Target, collagen triple helix repeat-containing protein 1 from Lingula unguis (possibly a single domain of it): MNSETESTTLISETYSKKSALTALRVLWSGATRQWNKGQCSRWYFTFNGTECSNPGTIESVKYTYYYDASSVDLHSPFTVQGTCVGLPAGDIILNFAVSYCSGYSGANAATGWGTASNMMAEEIFLDTY

Starting design, a 63-residue minibinder: QRPGDTLIVEVVNNPPPNQPPDMPSDDARRKGFRIPRKVIVRRIDPDGREISRREFEETVPPQ

Structure prediction before any mutation:
Amino acid sequence: MNSETESTTLISETYSKKSALTALRVLWSGATRQWNKGQCSRWYFTFNGTECSNPGTIESVKYTYYYDASSVDLHSPFTVQGTCVGLPAGDIILNFAVSYCSGYSGANAATGWGTASNMMAEEIFLDTY
Amino acid sequence: QRPGDTLIVEVVNNPPPNQPPDMPSDDARRKGFRIPRKVIVRRIDPDGREISRREFEETVPPQ
């Protein structure tokens, strides 16, 4: 993956969920950069177009601030992972996406940097439901 | 025992790995490696068997 788009869907795949009683665990791992001083990018998952509500959104953010520079071209390891409860059985459109953090509009995001990256999704059993 | 399939999406190098950081230009560093990447989409059943596989070259994303 090598994307410099600040707000877009990066990966879209259908996950065929076997049970409504399981949770869906999702992960993305790879290189990211947000290089503009005082700006914030967020990487997140959606499920049929909606972020997870239980227990909450699955995201990671990159906010950068530098006293002596306006930007730093720094690609670093980055992971977005979580477990979403309450998703239905059947086909779920799983998206991994990047956008601006709320209240920010000047981020300069890069995802993947043309290096190795991966996304994973799997159902897990929970003891309580 | 797994309750469902495992979806795995991997982006791997087609040519030799680890080609940064010998790209000296600022433009090349910001854009990452200039070589094509292979995307592998796999679905693994609860018994650990691969039940589907798609492979394609990564294209430049739309803006």

The binder's first strand pairs with the target strand running from Ser117 to Ala121. Nearby, the target offers Glu13, Tyr15 and a loop carrying Trp113. All structures and binding effects here are model predictions, and experiments might show something different. Each mutant of the binder is made from, and compared with, the running best, initially the starting design.

Q: What is R2A+L7E likely to do to binding?

A: It likely diminishes it greatly, and the mutant is dropped. In the start, binder Arg2 forms a salt bridge with target Glu122, while Leu7, in the first strand, rests against target Glu13, Tyr15 and Ala121. The mutant has no reliable placement on the target. Losing a charge pair and putting an acid near Glu13 could both hurt, but their effects cannot be separated.

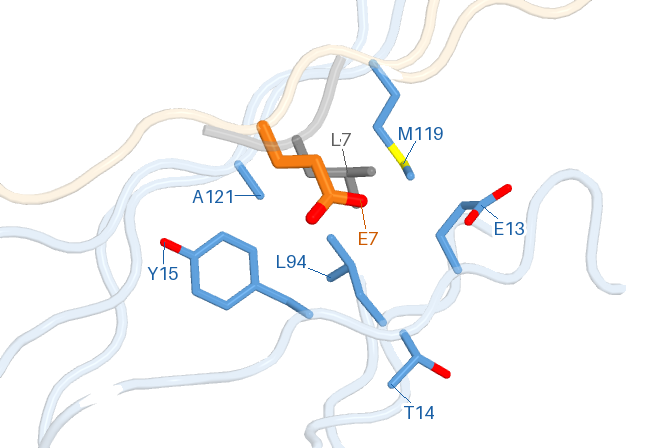
L7E beside target Glu13, Tyr15 and Ala121, with the old side chain gray, the new one orange and target residues blue. Throughout, dashed lines are the polar contacts of just the one model drawn; only those that persist from model to model count as bonds in the text.

Q: With N13G, does the binder become less sticky toward the target?

A: No, it is predicted to be about equally sticky, so the start stays. Binder Asn13, in the first strand, only grazes target Gly114, and glycine makes no lasting contact. Binder Leu7 also lets go of target Glu13, and binder Arg29 of target Trp113, apparently at little cost.

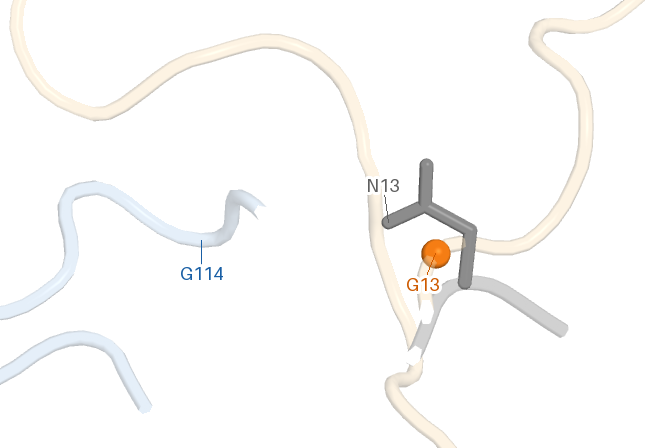
N13G near target Gly114.

Q: What is the expected affinity change for F33L?

A: None to speak of, and it is not kept. The binder's loop residue Phe33 just brushes target Asn2, and leucine has no regular partner. The binder's helix loses contacts with target Trp113 and Trp35, suggesting that these contribute little here.

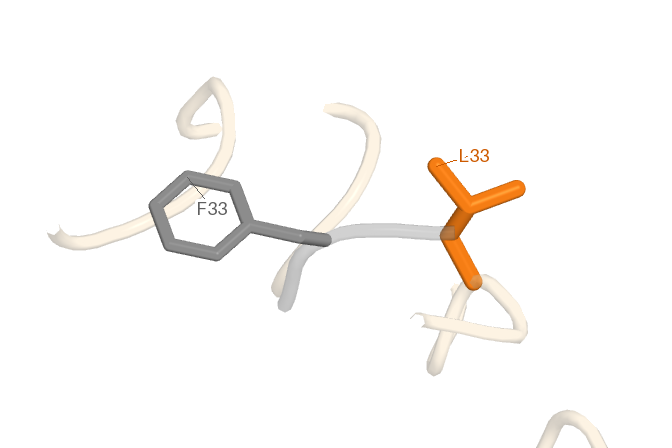
F33L, with the old binder laid onto the new pose and no target residue close enough to draw.

Q: How does E10D+N13G affect the binder's affinity?

A: There is no discernible predicted effect, so the start remains. In the first strand, the shorter Asp10 hydrogen-bonds to target Asn118, which Glu10 only skims, while Gly13 lightly touches target Gly114 to Ala116. The helix again loses Trp113 and Trp35 on the target. A new hydrogen bond need not pay, since polar groups give up water to form one.

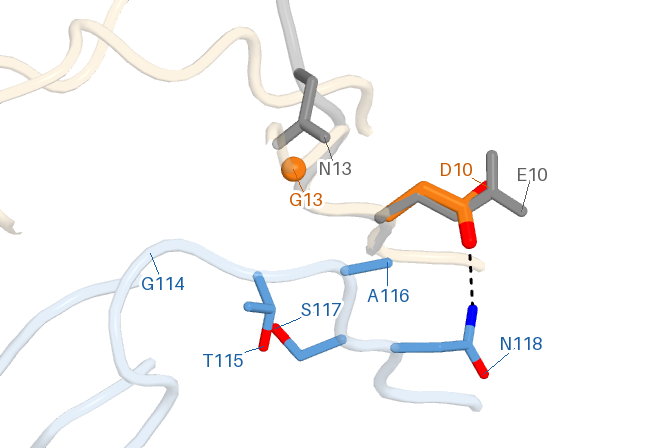
E10D+N13G alongside target Gly114 to Asn118.

Q: What is V11S likely to do to binding?

A: Likely nothing, and it is set aside. Binder Val11 lies against target Met1 and pairs through its backbone with target Ser117. Serine preserves the pairing and hydrogen-bonds to the backbone of Met1. The strand pairing may matter more here than a greasy side chain.

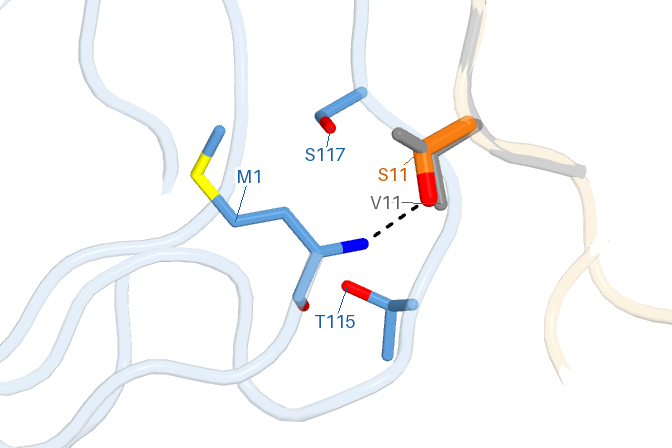
V11S with target Met1, Thr115 and Ser117.

Q: Does V12K+P62A make the binder less sticky?

A: No, it is predicted to be stickier, and it becomes the running best. In the first strand, Val12 has no stable partner, whereas Lys12 lies against target Thr115 and Ala116, plausibly using its long hydrocarbon stem. Near the binder's tail, Ala62 gives up proline's faint contact with target Thr5.

The binder also shifts: its Val9 and Val11 meet target Ile11, and its Asn13 bonds to the backbone of target Thr111, while its contacts from Thr6, Leu7 and Arg29 to target Glu122, Glu13 and Trp113, respectively, lapse. Neither mutation is tested alone, so the credit belongs to the pair.

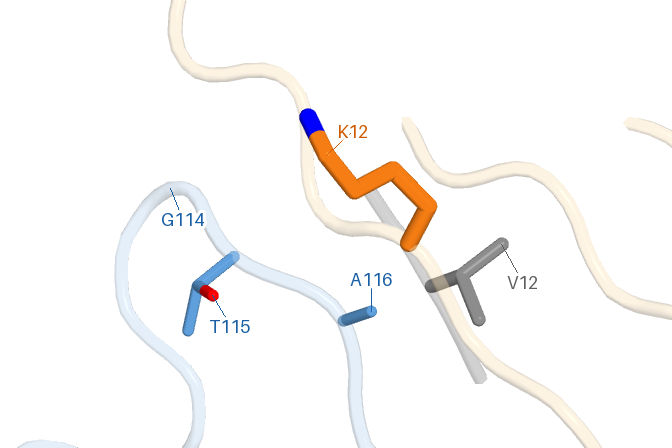
V12K by target Gly114, Thr115 and Ala116, with the old binder laid onto the new pose.

Q: What affinity change is expected for V11R+R29K?

A: A large decrease, so V12K+P62A stays. Binder Arg11 keeps valine's contacts with target Ile11 and Ser117 and adds Met1. In the helix, Lys29 loses arginine's light touch on target Glu4. The pose moves, taking binder Lys12 off target Thr115 and Ala116 and breaking binder Asn13's bond to target Thr111. Since serine was tolerated at position 11, arginine's bulk or charge is a suspect, though R29K may share the blame.

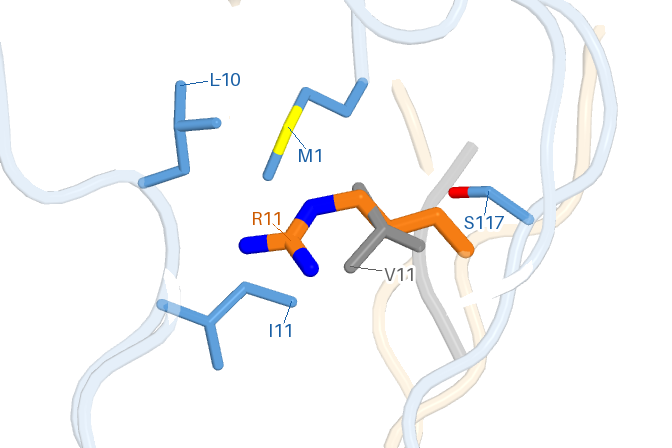
V11R among target Met1, Leu10, Ile11 and Ser117.

Q: What effect does Q19M have on affinity?

A: Predicted affinity increases, and Q19M joins V12K+P62A in the running best. Both glutamine and methionine at this binder loop position lie against target Trp113, but a nonpolar thioether probably suits the aromatic ring better than an amide does. The following stretch also engages: binder Asp22 meets target Asp73, and the backbones of binder Met23 and Ser25 hydrogen-bond to target Arg33 and Asn108, respectively.

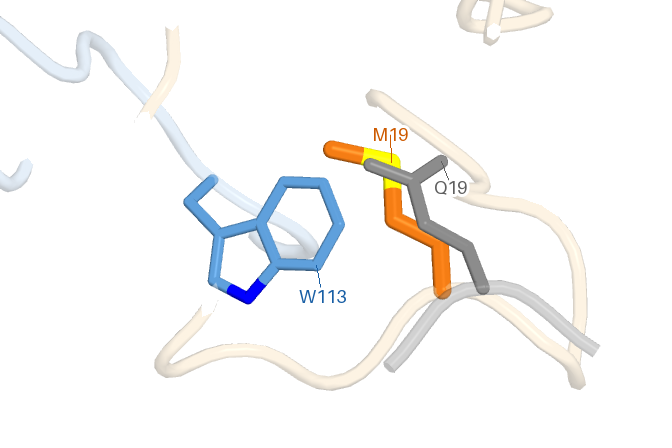
Q19M at target Trp113.

Q: What is R29D likely to do to binding?

A: It likely diminishes it, and the running best stands. Arg29 in the binder's helix only grazes target Glu4, and aspartate finds no partner. Yet binder Pro21, Asp22 and Met23 lose contacts with target Trp113, Asp73 and Arg33, respectively. Reversing the charge near Glu4 may unsettle the neighboring binder loop.

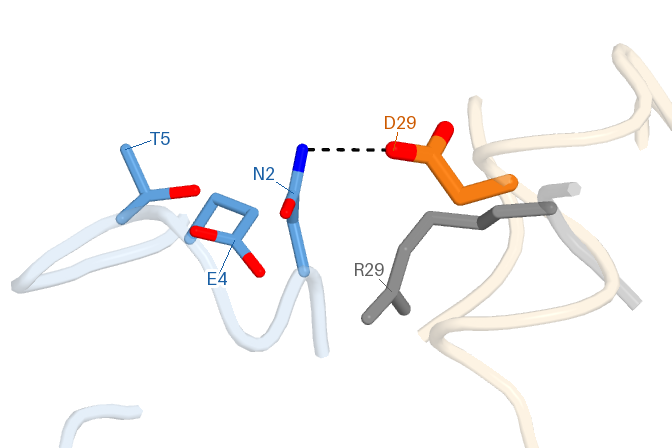
R29D near target Asn2, Glu4 and Thr5.

Q: With P3I+P21M, does the binder become less sticky?

A: Yes, it is predicted to be less sticky, and neither mutation is kept. Binder Pro3 nestles against target Thr22, Glu123, Ile124 and Phe125; isoleucine loses Ile124 but adds a backbone bond with Glu123. Binder Met21 still touches target Trp113 and bonds to it, but lacks proline's backbone bonds to target Arg33 and His75. Both prolines sit in loops, and either may help by holding its loop in shape.

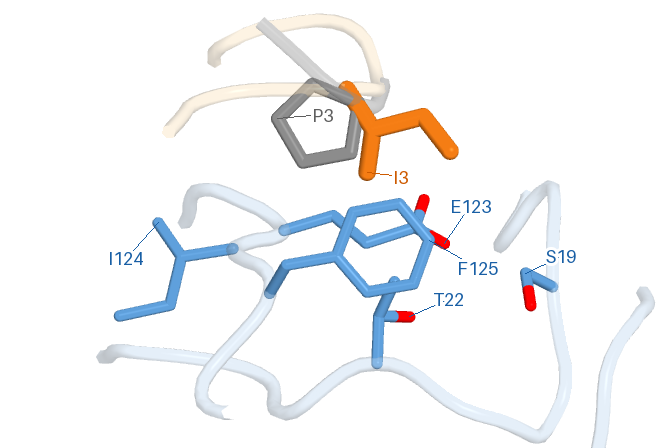
P3I with target Thr22, Glu123, Ile124 and Phe125.

Q: What is the expected affinity change for D5E?

A: Essentially none, so Asp5 stays. This binder loop residue keeps its backbone hydrogen bond to target Tyr15, but the longer glutamate loses the salt bridge to target Lys18. That charge pair seems to add little.

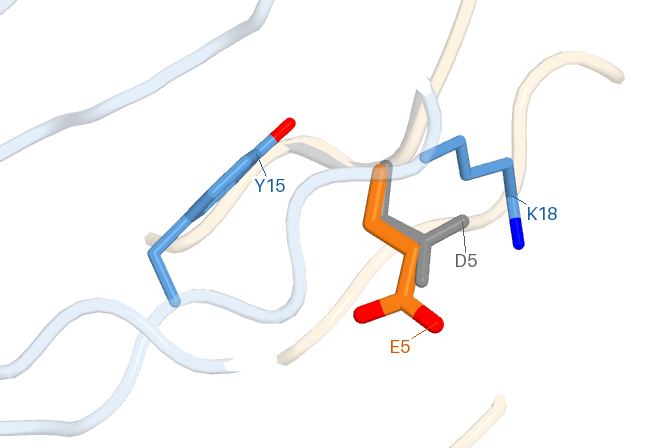
D5E beside target Tyr15 and Lys18.

Q: How does I8V affect affinity?

A: No effect is discernible in the prediction, and the running best is unchanged. Both residues rest against target Met120 from the binder's first strand. Valine is also branched and strand-friendly, so isoleucine's extra carbon appears dispensable.

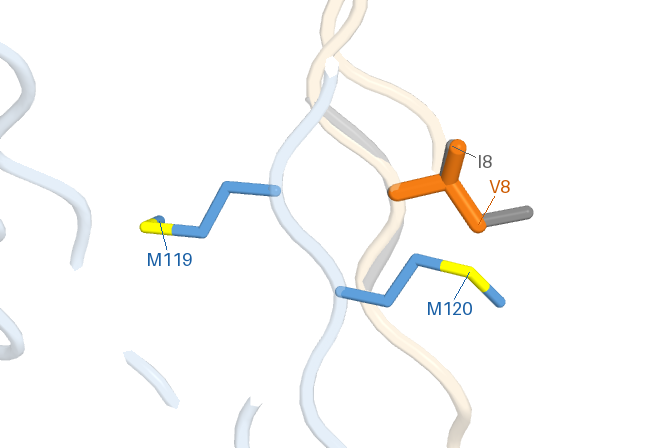
I8V next to target Met119 and Met120.

Q: What is L7D likely to do to binding?

A: It likely weakens it, so Leu7 stays. Binder Asp7 retains the backbone pairing with target Ala121 and the contact with Tyr15, but stops packing against Ala121 and brings a negative charge close to target Glu13. Farther off, binder Met19 leaves target Trp113. Repulsion and poorer nonpolar contact are plausible causes, consistent with the earlier mutant containing L7E.

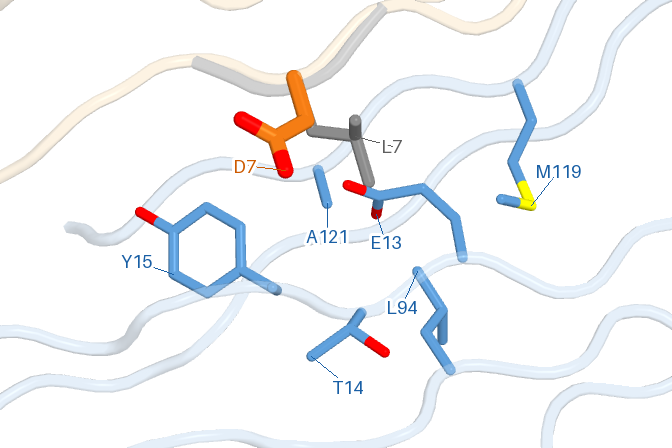
L7D among target Glu13, Tyr15 and Ala121.

Q: Does P20G+R54I make the binder less sticky?

A: Yes, less sticky by prediction, and it is discarded. In the binder's loop, Gly20 makes a backbone bond to target Trp113, which proline only brushes, but neighboring Pro21 comes off that ring. In the third strand, Ile54 cannot replace arginine's salt bridge with target Glu13. A floppier loop, the missing charge pair or both could be responsible.

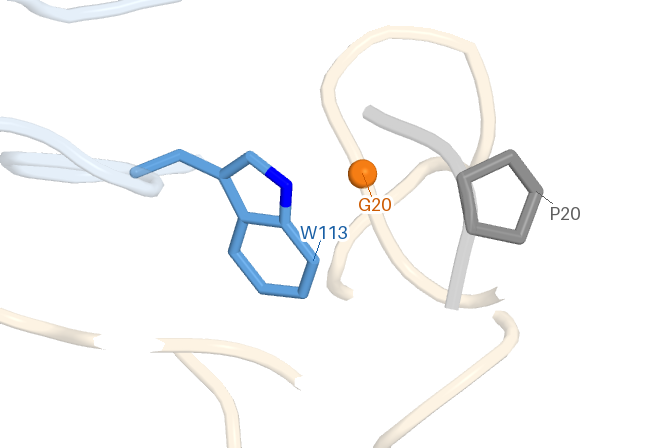
P20G near target Trp113.

Q: What affinity change is expected for G4H?

A: A decrease, so Gly4 stays. This binder loop glycine scarcely contacts target Tyr15, Lys18 and Glu123. Histidine presses against target Glu123 and Phe125, while binder Pro3 loses target Thr22, Glu123 and Ile124. The added side chain seems to displace a better-fitting neighbor.

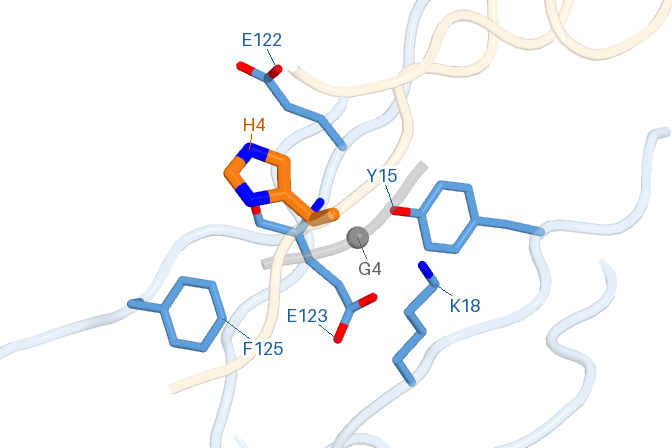
G4H with target Tyr15, Lys18, Glu123 and Phe125.

Q: What effect does I8T have on affinity?

A: Predicted affinity barely changes, and Ile8 stays. Threonine only skims target Met119 and Met120, while binder Thr6 now leans on Met120, perhaps compensating. Like valine, it preserves the branching that favors a strand.

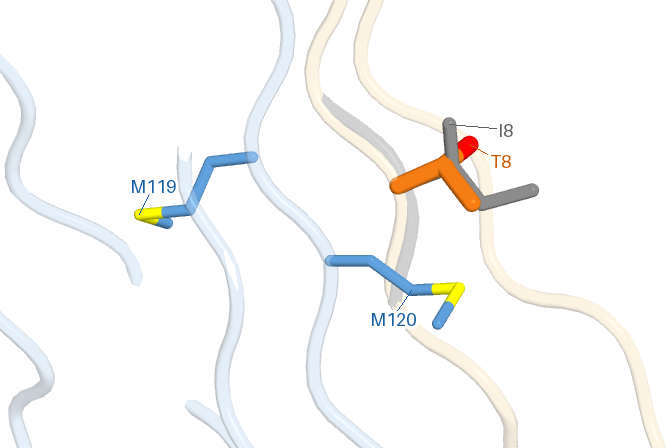
I8T next to target Met119 and Met120.

The best design overall is V12K+Q19M+P62A, with a confidently modelled interface and far better predicted binding than the start.

Its sequence: QRPGDTLIVEVKNNPPPNMPPDMPSDDARRKGFRIPRKVIVRRIDPDGREISRREFEETVPAQ

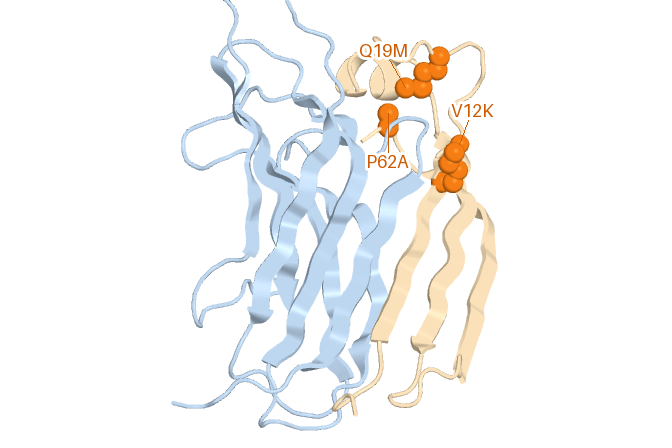
The whole final complex, with the target pale blue, the binder pale orange and side chains that differ from the start as orange spheres.

The predictions favor a binder strand whose positions 7, 9 and 11 pair with target Ala121, Met119 and Ser117. Position 7 suits a nonpolar residue such as leucine, while position 8 accepts isoleucine, valine or threonine, and position 11 valine or serine. Lys12, introduced together with Ala62, reaches target Thr115 and Ala116, and binder Asn13 bonds to the backbone of the adjoining target loop.

Target Trp113 appears to prefer nonpolar company, supplied by binder Met19 alongside Pro15 and Pro21. At the other end, binder Pro3 fits against target Glu123 to Phe125, with glycine favored beside it. Binder Arg2 pairs with target Glu122, and Arg43 and Arg54 with target Glu13, though their individual worth is untested.

The predictions disfavor acids at binder positions 7 and 29 and histidine at position 4. Arginine at position 11, removal of the loop prolines and loss of Arg2 or Arg54 also call for caution, although each appears only in a double mutant.